# Nanobody designs against a putative pterin-4-alpha-carbinolamine dehydratase

Target, a putative pterin-4-alpha-carbinolamine dehydratase from Bacillales: MHRRLTEEEVQVGLNRTEGWALEENGKWIARKYRFASFMDGIGFVDEVARIAEELNHHPMISIDYRLVTLRLTSWNAGGLTELDFTSARRYDEAYAGFRK

Starting nanobody, numbered sequentially like the target: EVQLVESGGGLVQPGGSLRLSCAASGFTFSKYAMSWVRQAPGKGLEWVAVINSSMSVIDYVDSVKGRFTISRDNAKKSLYLQMNSLRAEDTAVYYCARKDLYATNPDGRGKTVRGQGTLVTVSS

Predicted structure:
């Protein structure tokens, strides 16, 4: 089980995850991903779903046409954990295959 | 205006050492986590190391753990990277960076301020 990170640890985690930002409540991180087509965005969401199942840790996923927004938190910890940043890194890696 | 100026790069043989410096101005340096990122020829940016304002939390990309040491001097508004046991794959332009925690860019790309970079070449 992952412990809740301190504010200092969250700052470090965000420095490792370019494109992710802290939400105002300090308990969620979010990133927006843009795609050339709606179907590319859907393909990305399918890969996100596969990763989320592998990690047993699921983001909130929003799709607005060619814009996909992912939001991460750890409900059991009441905030952010290392698993949120591991997840963010995995999703950024998946995005690299769609952004070429 | 926020400015970050890197220095200390150069040509070094494998196994050698270099110490990079970054001079910061235009913001309250002691309030920000700072990082080093690098860009190898023809590659994207790779995060290398990060240190928080109190120096209590430090992290490195796995490929440099045990070889690189990030440090800072808040009074001198300076960030450092001691690089030991250098390898050919460490060849890159190294950038000092400050990332804002909250999104201010509507494109969702995040906001990071970087300097001009300093070139490190590891070659025989």
């Amino acid at each position: 089980m992952h412990r809740r990170l301190t504010e200092e640890e969250v700052q470090v985690g965000l420095n490792r995850t370019e494109g992710w930002a802290l939400e105002e409540n300090g308990k969620w991180i979010a990133r927006k991903y843009r795609f050339a087509s709606f179907m590319d965005g859907i393909g990305f969401v399918d890969e996100v779903a596969r990763i989320a199942e592998e990690l047993n840790h699921h983001p909130m996923i929003s799709i607005d046409y060619r814009l996909v927004t992912l939001r991460l938190t750890s409900w059991n910890a009441g905030g952010l954990t290392e698993l949120d940043f591991t997840s963010a890194r995995r999703y950024d890696e998946a995005y690299a295959g769609f952004r070429k | 205006e926020v400015q970050l100026v890197e220095s200390g790069g150069g040509l070094v043989q494998p196994g050698g050492s270099l110490r990079l410096s970054c001079a910061a101005s235009g913001f309250t340096f002691s309030k920000y986590a700072m990082s080093w990122v690098r860009q190898a020829p023809g590659k994207g940016l790779e995060w290398v190391a990060v240190i928080n304002s109190s120096m209590s939390v430090i992290d490195y990309v796995d490929s440099v753990k045990g070889r690189f040491t990030i440090s800072r001097d808040n009074a001198k508004k300076s960030l450092y990277l001691q690089m030991n046991s250098l390898r050919a794959e460490d060849t890159a332009v190294y950038y000092c960076a400050r990332k804002d925690l909250y999104a201010t860019n509507p494109d969702g790309r995040g906001k990071t301020v970087r300097g001009q970079g300093t070139l490190v070449t590891v070659s025989s």

All structures and binding effects here are computed rather than measured.

## The target's Glu18, Arg16 and Glu8

Would a T112A design outcompete the starting nanobody, which serves as the reference?

Prediction: No, it would plausibly lose. Thr112 in the binder's CDR3 hydrogen-bonds to target Glu18. Alanine lacks the hydroxyl for that bond, a likely cause, although this design cannot be placed reliably on the target.

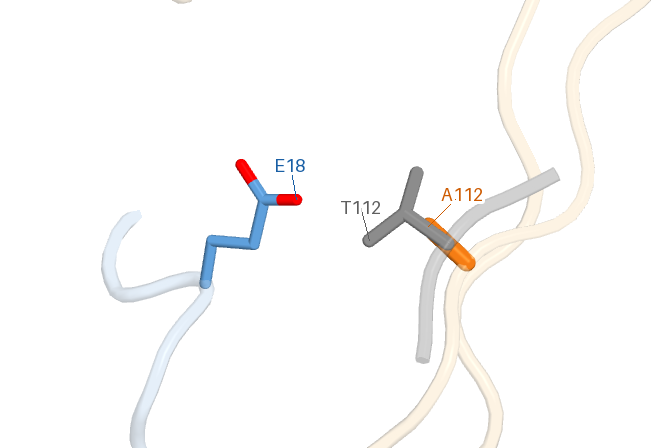
T112A beside target Glu18, with the old side chain gray, the new one orange and the target blue. In every panel, a dashed line is a polar contact in that particular model; the discussion ignores those that don't recur across predictions.

Does binding go down after D59W?

Prediction: No, it goes up, and this design becomes the reference. Asp59 in CDR2 forms a salt bridge with target Arg16, whereas tryptophan lies against that arginine, a pairing that suits aromatic rings. Binder Ser35 also gains a hydrogen bond to target Asn15, and framework Trp47 meets target Asn15 and Glu18. Together these may outweigh the lost charge pair.

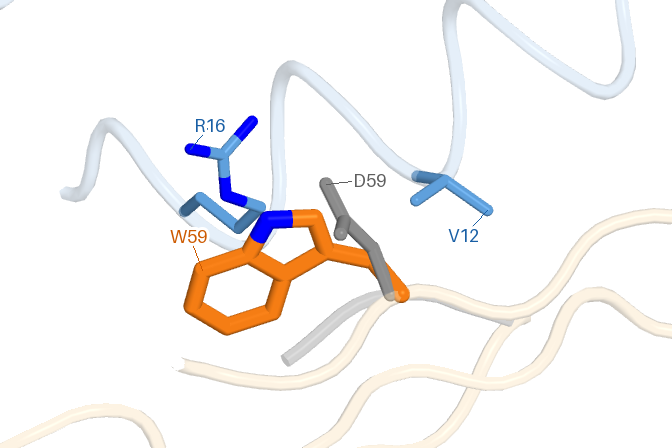
D59W with target Val12 and Arg16.

Would you keep N52S or drop it?

Prediction: Keep it as the new reference; binding improves greatly. Asn52 in CDR2 only rests against target Glu8, while serine adds a hydrogen bond. Neighbouring Ser53 gains hydrogen bonds to target Glu8 and Gln11. The smaller residue seems to let the loop settle against the helix, even as some packing on target Arg16 and binder Arg114's salt bridge to target Glu18 disappear.

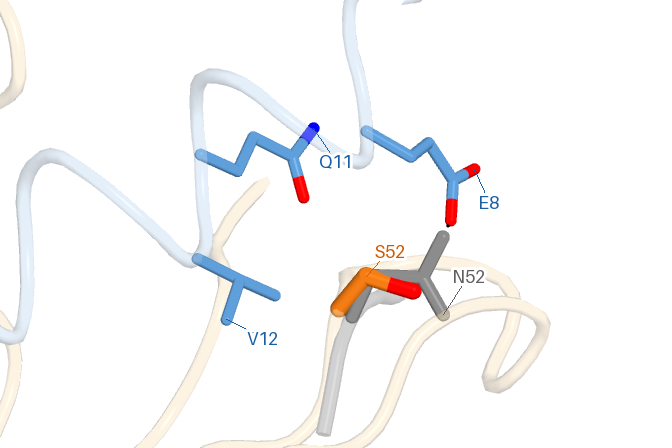
N52S with target Glu8, Gln11 and Val12.

## CDR3 and CDR2 along the target helix

Can K99S with L101V be regarded as beneficial?

Prediction: No, the pair is detrimental. In CDR3, Lys99 lies along target Leu14, Asn15 and Glu18 and hydrogen-bonds to the Trp20 backbone; serine only grazes Asn15. Val101 retains Leu101's backbone bond to target Leu22 but loses its packing against Gln11 and Leu22. Shorter reach probably matters, though the two changes cannot be separated.

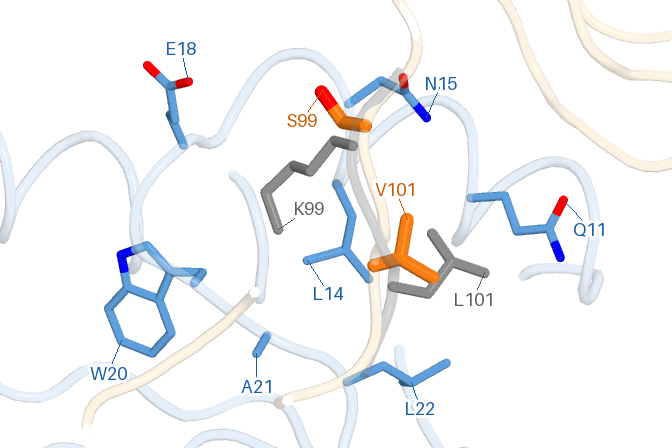
K99S and L101V with target Gln11, Leu14, Asn15, Trp20 and Leu22.

Does S52K improve complementarity at the interface?

Prediction: No, binding worsens sharply. No dependable binding arrangement emerges. Lysine might seem a natural partner for target Glu8, but it is probably too long for the space where Ser52 of CDR2 makes its hydrogen bond.

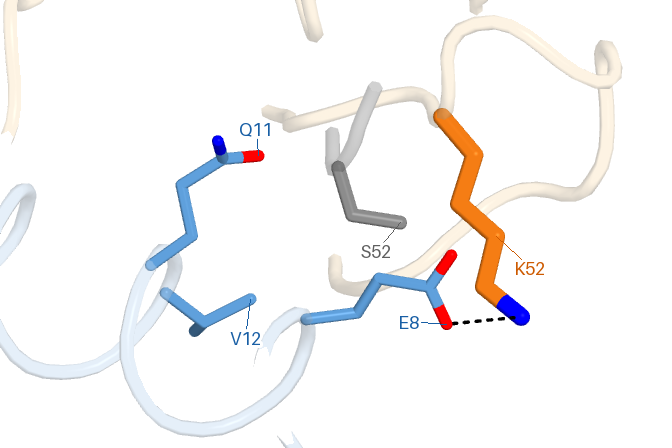
S52K with target Glu8, Gln11 and Val12.

Plainly, does V50I help or harm binding?

Prediction: Neither, really, so the reference keeps Val50. This CDR2 residue touches target Val12 and Asn15. Isoleucine preserves both contacts and also reaches Arg16, so its extra carbon appears to fit without adding much.

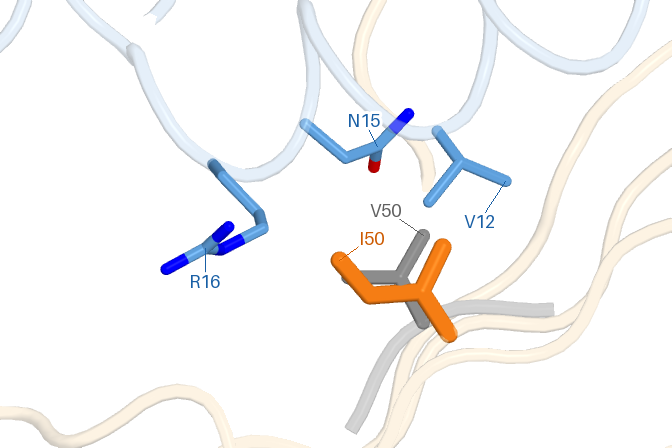
V50I with target Val12, Asn15 and Arg16.

Would a design with K99H and L101D outcompete the reference?

Prediction: No, it would plausibly lose by a wide margin. His99 in CDR3 still bonds to the target backbone, but Asp101 finds no lasting partner. The binder shifts, and its Ser35 and Ser53 lose hydrogen bonds. Putting a charge where leucine meets the nonpolar target Leu14 and Leu22 may be costly, though histidine could share the blame.

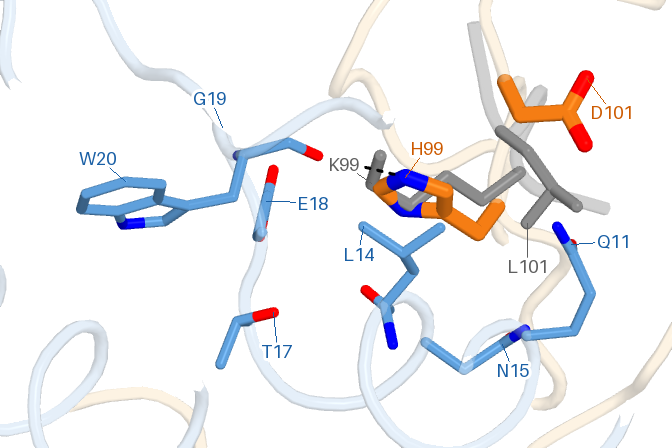
K99H and L101D with target Gln11, Leu14, Asn15 and Trp20.

## Around target Gln11 and the loop after the helix

Does binding go down after S53N, M55G, G110P and T112K together?

Prediction: No, it goes up, and all four enter the reference. In CDR2, Asn53 keeps the hydrogen bonding to target Gln11 and adds packing there, while giving up serine's bond to Glu8. Binder position 55 only brushes Glu8 either way. In CDR3, Pro110 rests on target Ala21, which glycine hardly reaches, and Lys112 replaces a hydrogen bond to target Glu18 with a salt bridge. No single change can claim the gain.

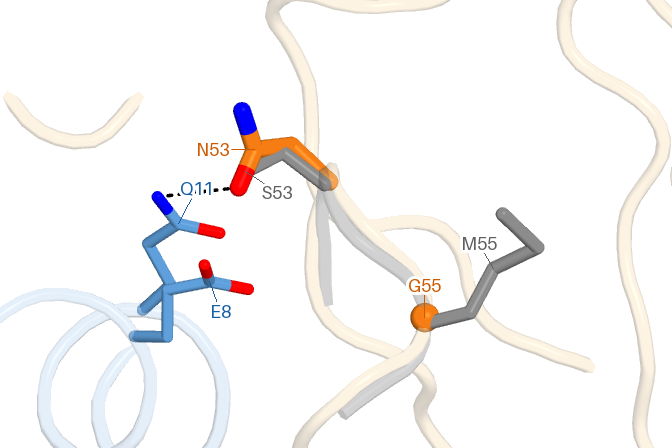
S53N and M55G with target Glu8 and Gln11.

Would you keep or drop a design with V50L and S52V?

Prediction: Drop it; binding suffers badly. With these CDR2 changes, the binder's placement is too uncertain to read contacts from. Valine cannot reproduce Ser52's hydrogen bond to target Glu8, and leucine may fit less well than Val50 against target Val12 and Asn15. Either could contribute.

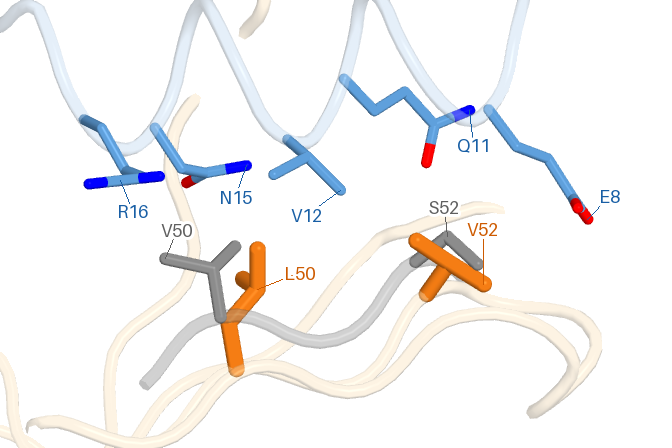
V50L and S52V with target Glu8, Val12 and Asn15.

Can N53S be regarded as beneficial?

Prediction: No, it is inconsequential, and Asn53 stays. Serine at this CDR2 position loses some packing but preserves the side-chain and backbone hydrogen bonds to target Gln11. This suggests that the earlier four-change gain owes little to asparagine.

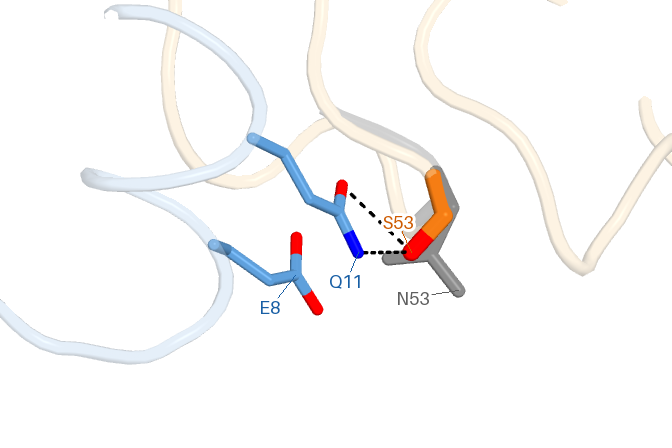
N53S with target Glu8 and Gln11.

Does Y102A improve the fit to the target?

Prediction: No, binding is about unchanged, and Tyr102 stays. This CDR3 ring lies against target Leu22 and Glu23, while alanine only skims Ala21 and Leu22. Binder Pro110 picks up target Trp20. The ring appears dispensable, so a visible contact need not be an important one.

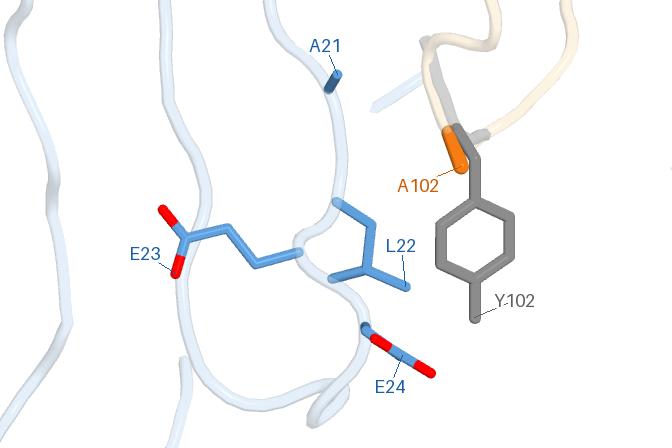
Y102A with target Ala21, Leu22, Glu23 and Glu24.

Put simply, does S54Y help or harm?

Prediction: Neither, so Ser54 stays. This CDR2 serine bonds to target Glu8 through both backbone and side chain. Tyrosine keeps the backbone bond and trades the other for packing, apparently an even exchange.

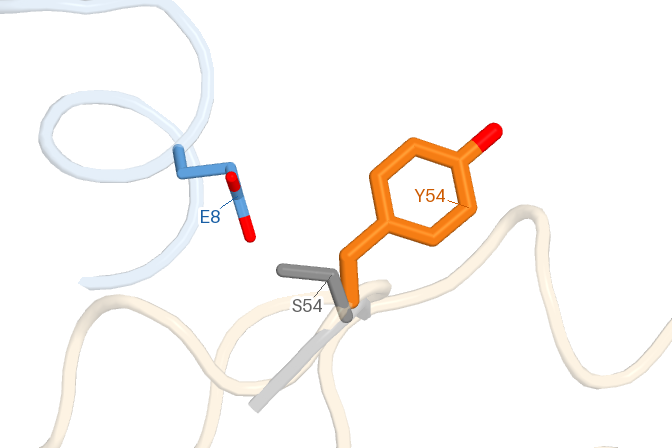
S54Y with target Glu8.

Would an N53D design outcompete the reference?

Prediction: No, it would plausibly fall far behind. Asn53's hydrogen bonds from CDR2 to target Gln11 vanish, aspartate holds no stable contact, and the binder moves. Since both serine and the similarly sized asparagine work here, the likely problem is negative charge near target Glu8.

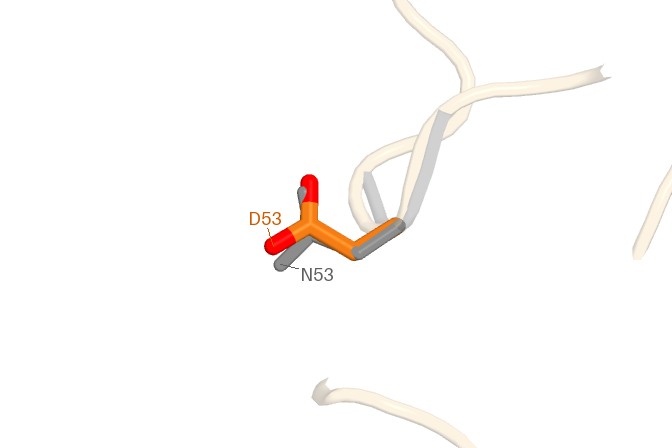
N53D, with the old binder laid onto the new pose and no target residue close enough to draw.

## The three CDRs, from target Glu8 to Arg34

Does binding go down after A33S and L101W?

Prediction: Yes, it goes down. Ser33 in CDR1 keeps alanine's contact with target Gln11 and adds a hydrogen bond to Asn15. Trp101 in CDR3 retains the backbone bond to target Leu22 but loses leucine's packing against Leu14 and Leu22, and binder Lys99 loses a bond to the target's Thr17 backbone. The bulky ring may fit poorly, though neither change is tested alone.

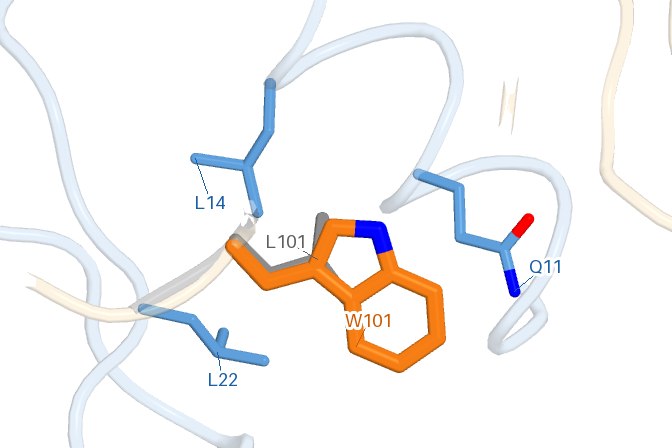
L101W with target Gln11, Leu14 and Leu22.

Would you keep or drop K99R combined with R109F?

Prediction: Keep the pair as the new reference; binding improves. Like lysine, Arg99 in CDR3 bonds to the backbone of target Leu14, Thr17 and Trp20, whose carbonyls suit a positive hydrogen-bond donor. Its packing moves from Glu18 to Leu14. Further along CDR3, Arg109 has no settled partner, whereas Phe109 lies against target Gly19 and Arg31. Either change, or both, may supply the gain.

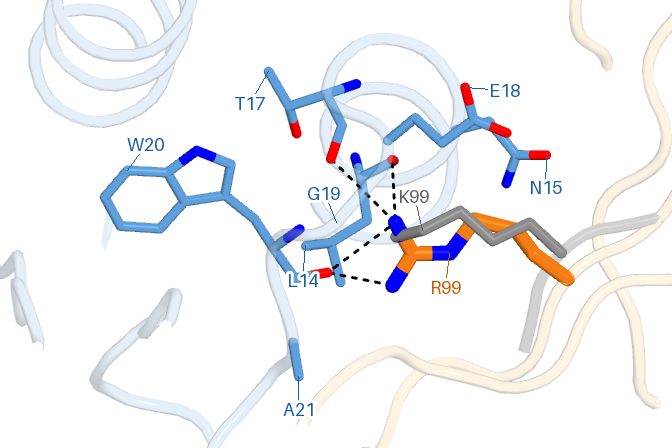
K99R with target Leu14, Asn15, Thr17, Glu18 and Trp20.

Can S52I be regarded as beneficial?

Prediction: No, it is strongly detrimental. Isoleucine still touches target Glu8 but cannot make serine's hydrogen bond. Its CDR2 neighbour Asn53 loses its bonds to target Gln11, and binder Ala33 loses its packing there. The added bulk seems to hold the loop off the helix, and new contacts by binder Trp47 and Trp59 do not compensate.

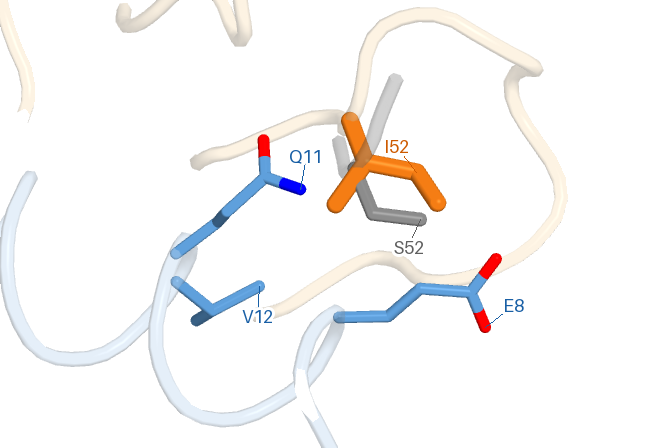
S52I with target Glu8, Gln11 and Val12.

Do S52K, D107E, F109G and P110S together improve complementarity?

Prediction: No, binding worsens greatly. No trustworthy complex emerges, so new contacts cannot explain the result. In the reference's CDR3, Asp107 only grazes target Lys32 and Arg34, while Phe109 and Pro110 cover target Gly19, Ala21 and Arg31. Removing those rings may hurt, but S52K in CDR2 is already very damaging alone in an earlier design.

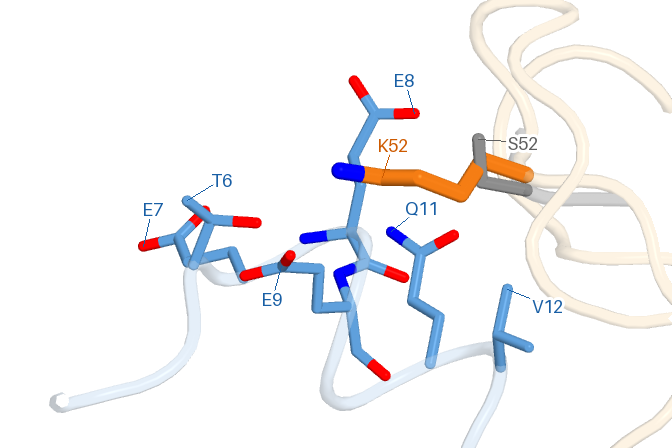
S52K, with the variant laid onto the earlier design's pose, near target Glu8, Glu9, Gln11 and Val12.

## The whole interface

The best design carries N52S, S53N, M55G, D59W, K99R, R109F, G110P and T112K. Its interface is modelled with confidence, and it is predicted to bind far better than the start.

Its sequence: EVQLVESGGGLVQPGGSLRLSCAASGFTFSKYAMSWVRQAPGKGLEWVAVISNSGSVIWYVDSVKGRFTISRDNAKKSLYLQMNSLRAEDTAVYYCARRDLYATNPDGFPKKVRGQGTLVTVSS

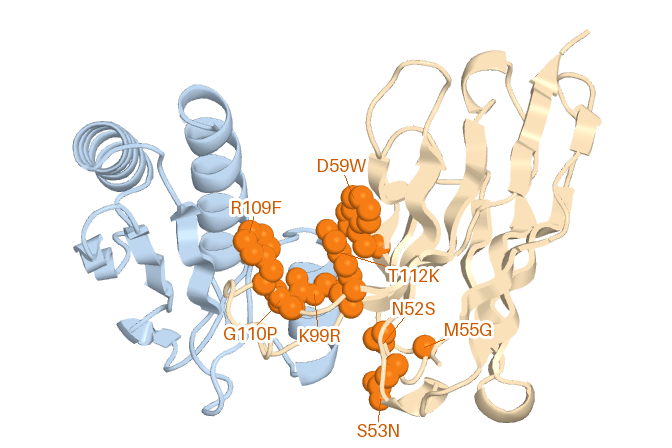
The final complex, with the target pale blue, the binder pale orange and side chains that differ from the start as orange spheres.

What does this target want from a binder?

Against target Glu8 and Gln11, the predictions favor small, neutral hydrogen-bonding residues in CDR2: serine at 52 above all, and asparagine or serine at 53. Further along the helix, they favor tryptophan over aspartate at binder position 59, facing target Arg16, and accept valine or isoleucine at 50.

In CDR3, where the evidence comes mostly from combined changes, they favor a long, positive side chain at 99 to reach the target backbone, and leucine at 101 against target Leu14 and Leu22. The best design also places Phe109 and Pro110 around target Gly19, and Lys112 opposite target Glu18. Binder positions 54 and 102 appear more forgiving.

The predictions disfavor larger residues at binder position 52, negative charge at 53 and alanine at 112. With less certainty, they also argue against shortening the side chain at 99 or making 101 smaller, bulkier or acidic.